# Shaping a minibinder against a DUF4878 protein

The target is a DUF4878 domain-containing protein from the Paenibacillaceae, and the binder is a small helical protein of 65 residues.

Target sequence: MTKSSKNAILILIMMSTGCGKEKFIEVKYSIEKLPGGNFTETVNGYFRNFDDIRRWRKYATDSYVKSVYSWCTGDYSEEATMDEMVKVYYELNKYSLQLKSIDIKNIEFSANNEVTISVTRTWENDITDETNYLILLENNEWKIDDRLD

Starting binder: SVVEEVRAVLDDENLPFELKQLRVIRFLFEEGSEDDAEEIREILSDYFPDYSEKFIDSMIEAISQ

Folding the sequences together gives this model.
């Protein structure tokens, strides 16, 4: 007898009920016109991987990664490497409330290389909030640069 | 104290919601004590009145790490 048999049965039950589907973050666009290039790739990549900074870091500027690390830890010394920042944030995020879905409600261009998206975030407990993300075009790639509240 | 630090983080208007959780979790992980758990749970319940007990329990689990 192994624990694997019990785990397999639990997984099958979850899959057959539909509530055991693998967790994913739904990204919805309530706007029709979007920037070209890799914009949608960046927005989808960031939000669909919201729970895993190791995966979303490539869709964000280094400045943004440093900011969320420093806000989380209070470490503004700039002594940690990017890999160390990512590791710390990843381990702590395991205990946090997880994002369930995001709805991009509006997009505003402040320059050819600078966009602000307005979003509604729905968390796992179904509480919603609204916020804005600054997205910059750097080296022909759109990247998340800031959260504006 | 950890309790005072948790309250200060939750009251910080400049800290985004998701990062508030992470900073609280870090304090609990690094400096938390089981002696503080009930007081911290009460603070979290007051600040997040719509949070289920399950989600508050998840944050408190950082103390045991």
């Amino acid at each position: 007898m192994t624990k694997s048999s019990k785990n397999a049965i639990l997984i099958l039950i979850m899959m057959s009920t539909g509530c055991g589907k693998e967790k994913f973050i739904e990204v919805k666009y309530s706007i029709e016109k979007l920037p070209g290039g890799n914009f949608t790739e960046t927005v989808n990549g960031y939000f669909r991987n919201f729970d895993d900074i190791r995966r979303w870091r490539k869709y964000a500027t280094d400045s943004y990664v440093k900011s969320v690390y420093s806000w989380c830890t209070g470490d503004y010394s700039e002594e940690a490497t990017m890999d160390e920042m990512v590791k710390v944030y990843y381990e702590l995020n395991k205990y946090s409330l997880q994002l369930k879905s995001i709805d991009i409600k509006n997009i505003e261009f402040s320059a050819n290389n600078e966009v602000t998206i307005s979003v509604t975030r729905t968390w796992e407990n179904d509480i919603t909030d609204e916020t804005n993300y600054l997205i910059l075009l750097e080296n022909n790639e759109w990247k998340i640069d800031d959260r504006l509240d | 104290s950890v309790v005072e630090e948790v309250r200060a983080v939750l009251d910080d208007e400049n800290l985004p919601f998701e990062l508030k959780q992470l900073r609280v979790i870090r304090f609990l992980f690094e400096e938390g004590s089981e002696d503080d758990a009930e007081e911290i749970r009460e603070i979290l319940s007051d600040y997040f009145p719509d949070y289920s007990e399950k989600f508050i329990d998840s944050m408190i689990e950082a103390i045991s790490q």

On the target, the site runs from Trp71, Cys72 and Thr73, across a largely hydrophobic stretch between Tyr89 and Leu97, to a patch where Trp123 and Ile127 lie among the polar Arg121, Glu124, Asn125 and Arg147. The binder's second helix makes most of the contacts, while its fourth helix and the preceding loop reach target Tyr95, Leu97 and the region around Asn125.

Each variant is built on the best design so far, the reference, and compared with it. All structures and effects described here are model predictions, untested by experiment.

## The middle of helix 2 and the approach to helix 4

Leu22→Tyr is predicted to be neutral, so the starting design remains the reference. In the middle of the binder's second helix, Leu22 rests against target Cys72, Tyr89, Leu92 and Asn93. Tyrosine hydrogen-bonds to Tyr89 and Asn93 and reaches target Trp71 and Ser96, but gives up Leu92, and binder Gln21 and Arg26 lose some packing too. The gains and losses seem to cancel.

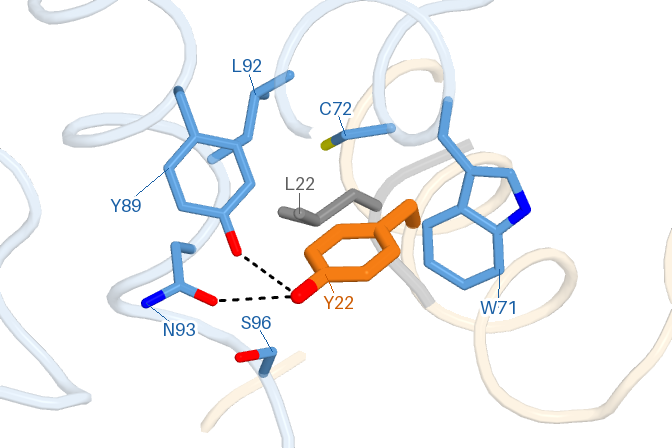
Leu22→Tyr, with the old side chain in gray, the new one in orange, and target residues including Cys72, Tyr89, Leu92 and Asn93 in blue. These views use one predicted model apiece and draw its polar contacts as dashes; the text counts only contacts that most of the models share.

Ile25→Ala + Asp50→Lys comes out behind in the prediction, with no reliable placement of the binder. In the reference, Ile25 lies against target Leu92, Tyr95 and Ser96, and the loop residue Asp50 touches target Ile127. Alanine would cover much less of that hydrophobic surface, and lysine reverses a charge. Either could be responsible.

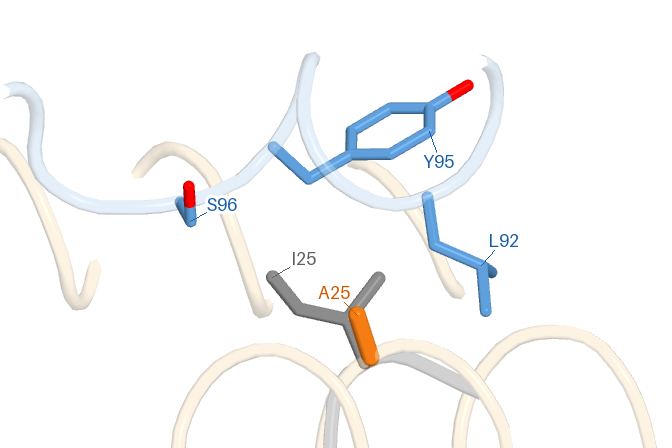
Ile25→Ala beside target Leu92, Tyr95 and Ser96, with the variant superimposed on the reference pose.

Ser52→Glu + Phe55→Ser is favored by the calculation and becomes the reference. Phe55, on helix 4, lies against target Leu97, Glu124 and Asn125; serine trades that packing for a hydrogen bond to Asn125. Binder Glu52 also reaches Asn125, where Ser52 has no lasting contact, although binder Phe17 and Gln21 lose their packing against Leu97. This polar target loop may prefer polar partners, but the two contributions cannot be separated.

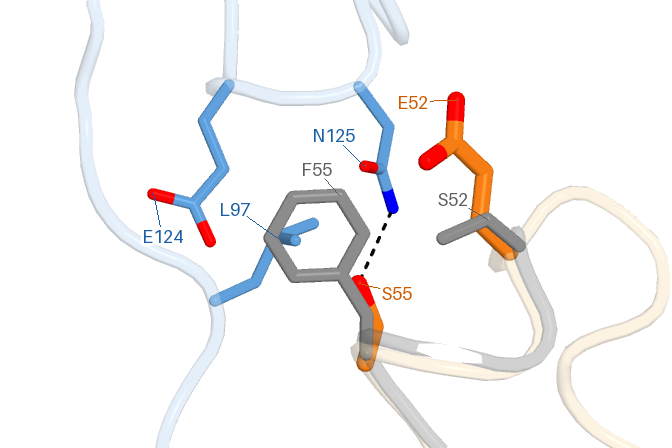
Ser52→Glu + Phe55→Ser near target Leu97, Glu124 and Asn125.

## Around target Trp71 and Tyr95

For Arg23→Thr + Ile25→Val, the predicted effect is strongly negative, and the complex has no well-defined arrangement. Binder Arg23 hydrogen-bonds to the backbone of target Trp71, which threonine is probably too short to reach. Valine trims the side chain facing target Leu92 and Tyr95. Both changes plausibly loosen helix 2's fit.

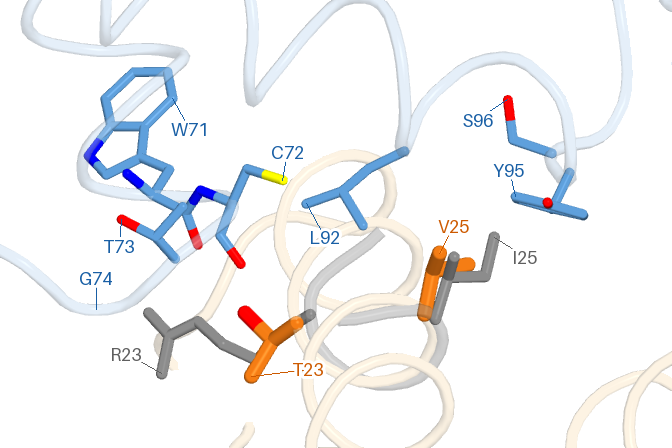
Arg23→Thr + Ile25→Val overlaid on the reference pose, with target Trp71 to Gly74, Leu92, Tyr95 and Ser96.

Leu19→Phe + Gln21→Val is disfavored by the calculation. The binder's position is again uncertain, so only the old contacts offer clues: Leu19 leans on target Trp71, while Gln21 touches target Ser96 and hydrogen-bonds to the backbone of Leu97. A valine side chain cannot make that bond, and phenylalanine may crowd the tryptophan.

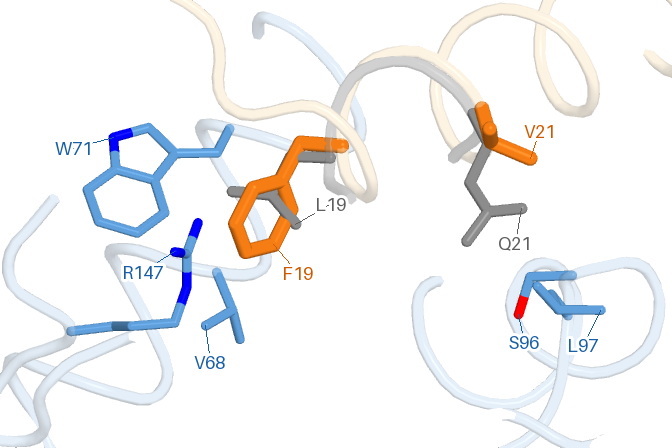
Leu19→Phe + Gln21→Val placed in the reference pose, among target residues including Trp71, Ser96 and Leu97.

Glu52→Gln + Ala62→Thr comes out far behind in the prediction and yields no dependable model of the complex. Glutamine removes the charge beside target Asn125. Threonine puts a branched side chain, less suited to a helix, where binder Ala62 meets target Tyr95. Crowding there is conceivable, but the contacts do not explain so large a loss.

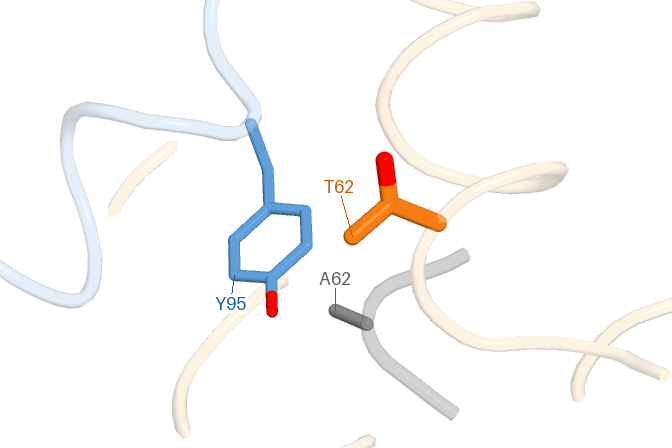
Ala62→Thr next to target Tyr95, superimposed on the reference pose.

Ile25→Ala + Ser58→Lys is predicted to be strongly deleterious, leaving the binding geometry unresolved. Alanine once more strips away the bulk facing target Leu92, Tyr95 and Ser96. On helix 4, lysine replaces a serine that hydrogen-bonds to the backbone of Tyr95. This pair alone cannot tell us which change matters.

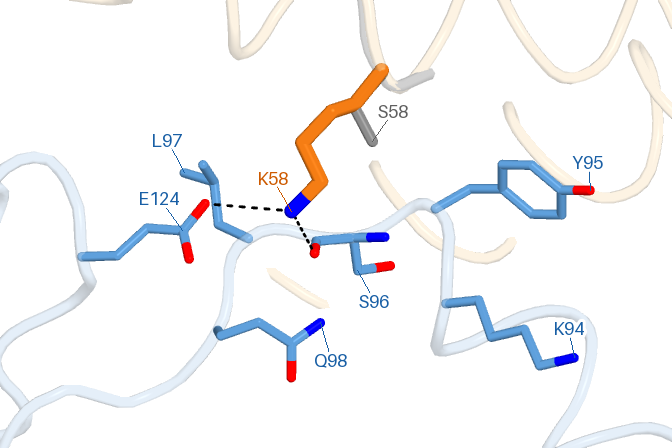
Ser58→Lys in the double mutant, with target Lys94 to Gln98 and Glu124.

Ser58→Lys on its own comes out far ahead in the prediction and is carried forward. In place of serine's hydrogen bond, the lysine lies along target Tyr95, bonds to the backbone of Ser96 and forms a salt bridge with Glu124. Binder Gln21 also regains its packing against target Leu97. Lysine's long aliphatic stem and charged tip seem well matched to an aromatic ring with an acid beyond it. The previous variant differs from this one only by Ile25→Ala, so its large predicted loss traces to that mutation.

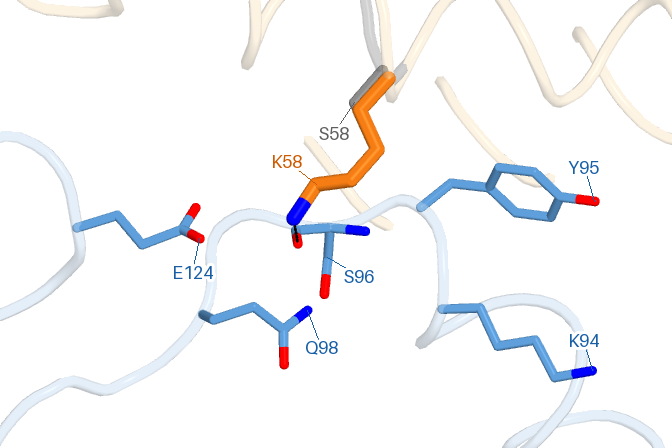
Ser58→Lys alone, with target Lys94, Tyr95, Ser96, Gln98 and Glu124.

## The Trp71 and Asn125 flanks of the site

Leu19→Tyr + Tyr51→Val is strongly disfavored by the calculation. Binder Tyr19 keeps target Trp71 and adds Val68, and binder Leu15 and Pro16 also meet Trp71 as the binder shifts. On the other flank, Val51 abandons tyrosine's contacts with target Leu97 and Ile127 and touches target Leu10 instead. Binder Phe17 and Asp50 come away from target Trp123 and Ile127, respectively. Extra contact around Trp71 apparently cannot make up for these losses.

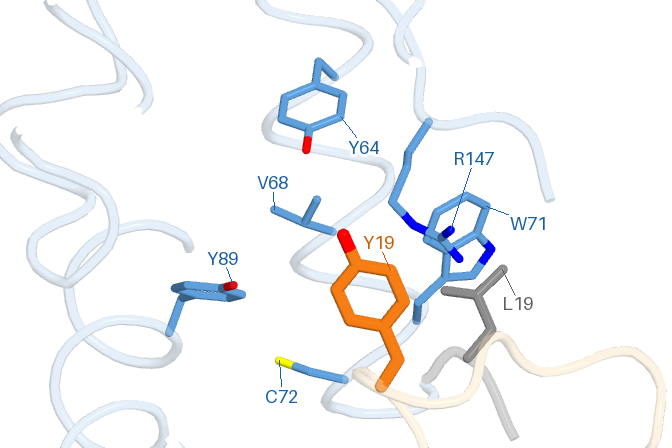
Leu19→Tyr among target residues including Tyr64, Val68 and Trp71.

Ser55→His is predicted to be beneficial and joins the reference. Histidine gives up serine's hydrogen bond but settles against target Leu97, Glu124 and Asn125, as the original phenylalanine does. Binder Asp50 gains a backbone hydrogen bond to Asn125, while binder Tyr51 and Glu52 lose touch with target Ile127 and Asn125, respectively. A likely reading is that imidazole offers a ring for packing while remaining polar enough for this loop.

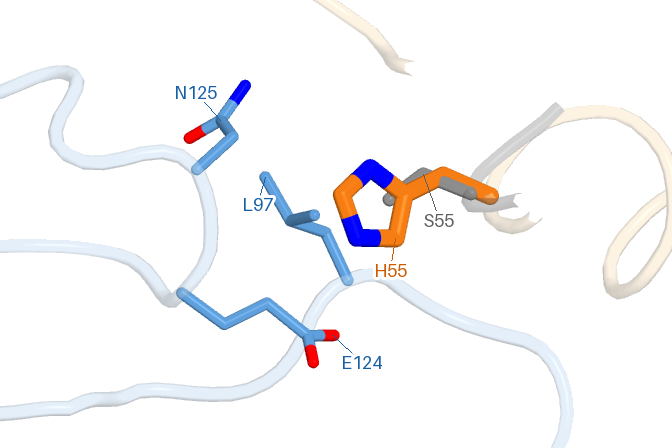
Ser55→His beside target Leu97, Glu124 and Asn125.

With Arg23→Glu, the predicted effect is strongly negative, and the binder can no longer be placed with confidence. Arginine can donate a hydrogen bond to the backbone carbonyl of target Trp71, whereas glutamate is shorter and would bring negative charge toward that oxygen. Together with the earlier threonine variant, this suggests that position 23 needs a long, positively charged donor.

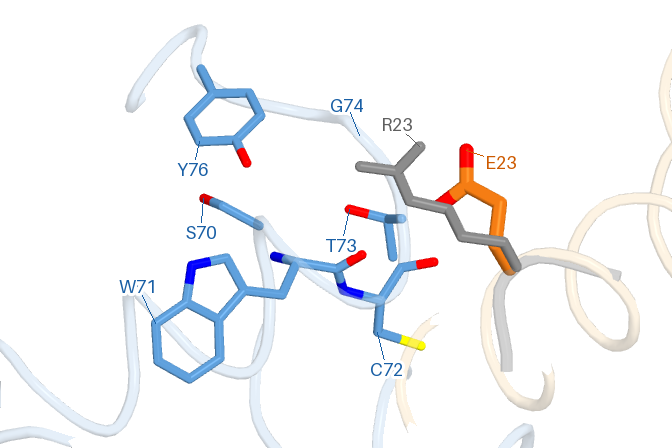
Arg23→Glu overlaid on the reference pose, with target Ser70 to Gly74 and Tyr76.

## The length of helix 2 and the Trp123 patch

Pro16→Gln + Leu22→Met comes out ahead in the prediction, and both mutations are kept. Binder Met22 retains target Cys72, Tyr89 and Asn93 and recovers Leu92, which leucine no longer reaches at this stage. Binder Phe17 gains target Ile127, and binder Arg23 settles against target Thr73 and Gly74. Gln16, in the loop before helix 2, only grazes the target, much like proline. The contacts point to a better fit by the flexible methionine, though glutamine could contribute by changing the loop.

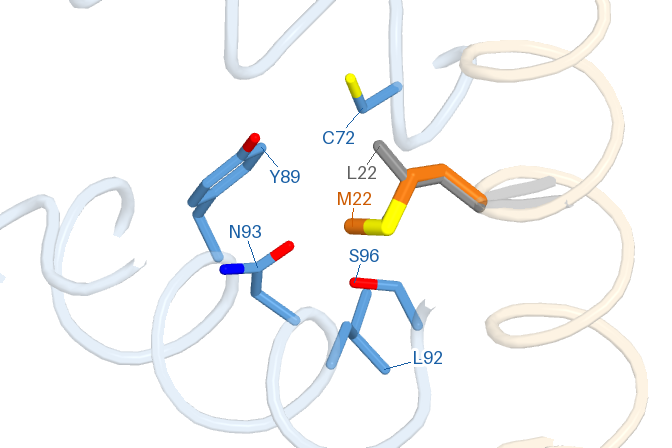
Leu22→Met with target Cys72, Tyr89, Leu92, Asn93 and Ser96.

Phe17→Tyr + Arg26→Tyr is predicted to be deleterious. Binder Phe17 nestles among target Leu97, Trp123 and Ile127, whereas tyrosine merely brushes Ile127, perhaps because its hydroxyl is unwelcome in that hydrophobic patch. Farther along the helix, Tyr26 preserves arginine's packing against target Thr73 and Leu92 but loses the hydrogen bond to the Thr73 backbone. Each mutation therefore has a plausible cost.

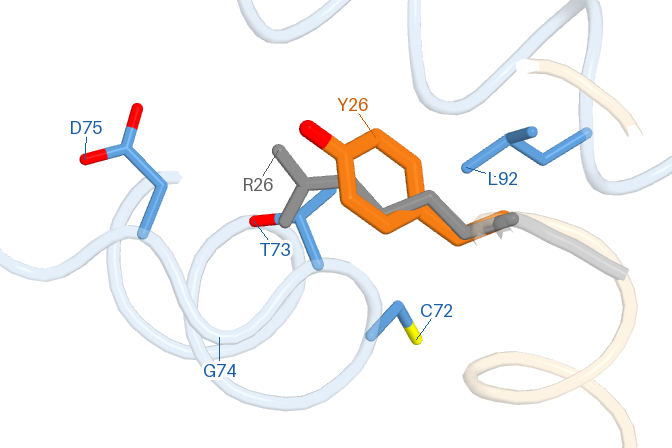
Arg26→Tyr beside target Cys72 to Asp75 and Leu92.

Glu18→Pro is disfavored by the calculation. Near the start of helix 2, Glu18 forms salt bridges with target Arg121 and Arg147 and rests on Trp123. Proline keeps the tryptophan contact but cannot pair with the arginines, and binder Arg23 also slips off target Gly74. The missing charge is the simplest explanation.

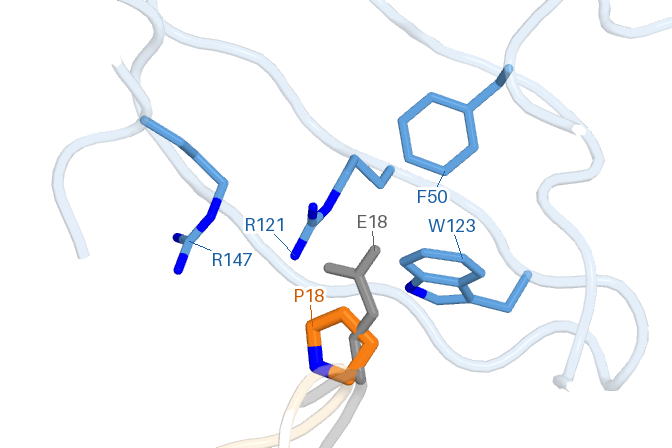
Glu18→Pro with target Phe50, Arg121, Trp123 and Arg147.

Combining Glu18→Pro + Arg26→Tyr gives a negative predicted effect. Both positions keep their packing, but the salt bridges and the bond to the backbone of target Thr73 disappear. Binder Arg23 and Phe29 also lose target Gly74 and Tyr95, respectively. Binder Gln16 now touches target Asp149, and binder Phe17 makes a backbone hydrogen bond to target Arg121, apparently too little to compensate.

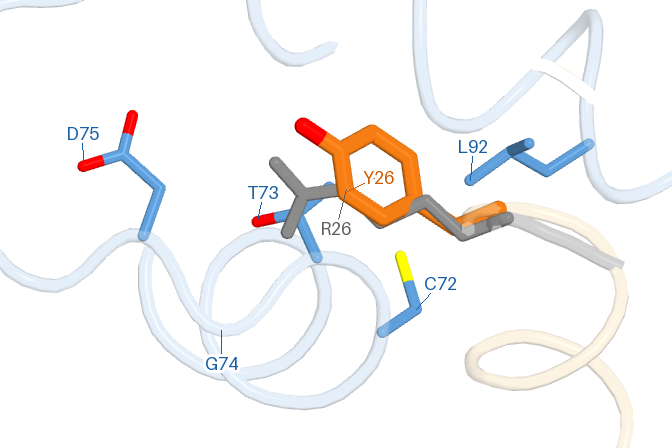
Arg26→Tyr in the variant carrying Pro18, with target Cys72 to Asp75 and Leu92.

Arg7→Lys + Phe17→Tyr comes out behind in the prediction. Position 7, on the binder's first helix, has no persistent contact with the target as either residue. Tyr17 fails to hold phenylalanine's contacts with target Leu97, Trp123 and Ile127. Since both Tyr17 variants withdraw from this patch, the added hydroxyl is the likely cause, although that mutation is not tested alone.

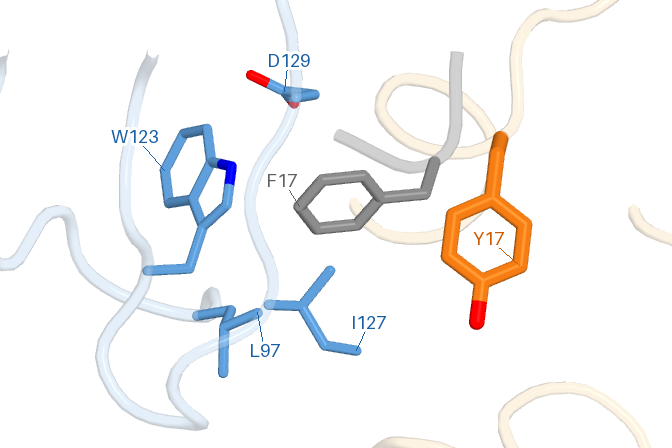
Phe17→Tyr with target Leu97, Trp123, Ile127 and Asp129.

Tyr51→Ile is predicted to be strongly deleterious. The tyrosine reaches from the binder's loop to target Leu97, while isoleucine only skims target Asn125. The effect spreads: binder Phe17 loses target Trp123, and binder Asp50 loses its backbone bond to Asn125 and its contact with target Ile127. As the earlier valine variant also suggests, the aromatic ring may brace this side of the interface in a way that shorter, branched side chains cannot.

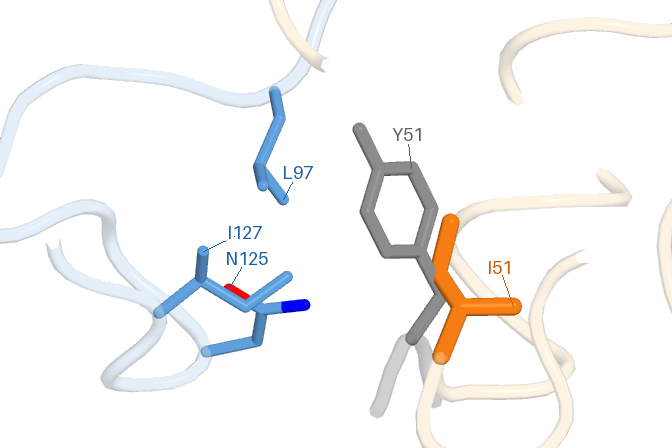
Tyr51→Ile near target Leu97, Asn125 and Ile127.

## The interface as a whole

The best design carries Pro16→Gln + Leu22→Met + Ser52→Glu + Phe55→His + Ser58→Lys. It comes out far ahead of the starting binder in the prediction, and its interface is modelled with confidence.

Final binder: SVVEEVRAVLDDENLQFELKQMRVIRFLFEEGSEDDAEEIREILSDYFPDYEEKHIDKMIEAISQ

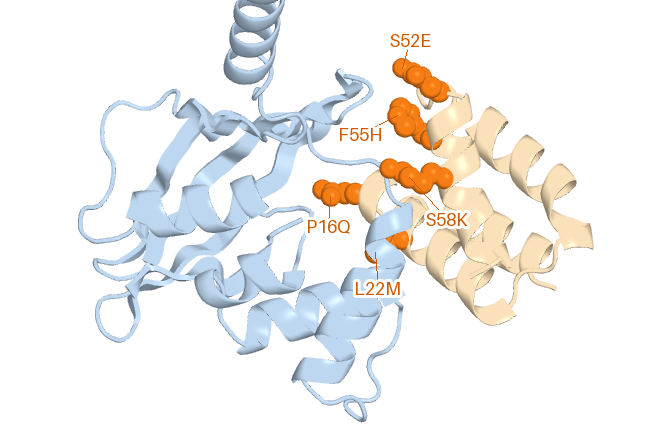
The final complex, with the target in pale blue, the binder in pale orange and the side chains that differ from the start as orange spheres.

The predictions favor a hydrophobic face on binder helix 2: phenylalanine at 17 for target Leu97, Trp123 and Ile127, and isoleucine at 25 for target Leu92 and Tyr95. Position 22 accepts several large side chains, with methionine in the best design. Around this face, they favor keeping binder Glu18 opposite target Arg121 and Arg147, and the long donors Gln21, Arg23 and Arg26 for the target's backbone. Among those donors, the evidence is clearest for Arg23.

In the binder's loop and fourth helix, the calculations prefer an aromatic residue at 51, a polar ring at 55, and a lysine at 58 that spans target Tyr95 and Glu124.

They argue against shrinking binder Ile25 to alanine, reversing the charge at 23, putting proline at 18 or replacing Tyr51 with a branched aliphatic residue. Tyrosine at 17 or 26, an aromatic ring at 19, valine at 21 and threonine at 62 also look unfavorable, with the caution that each appears only alongside another mutation.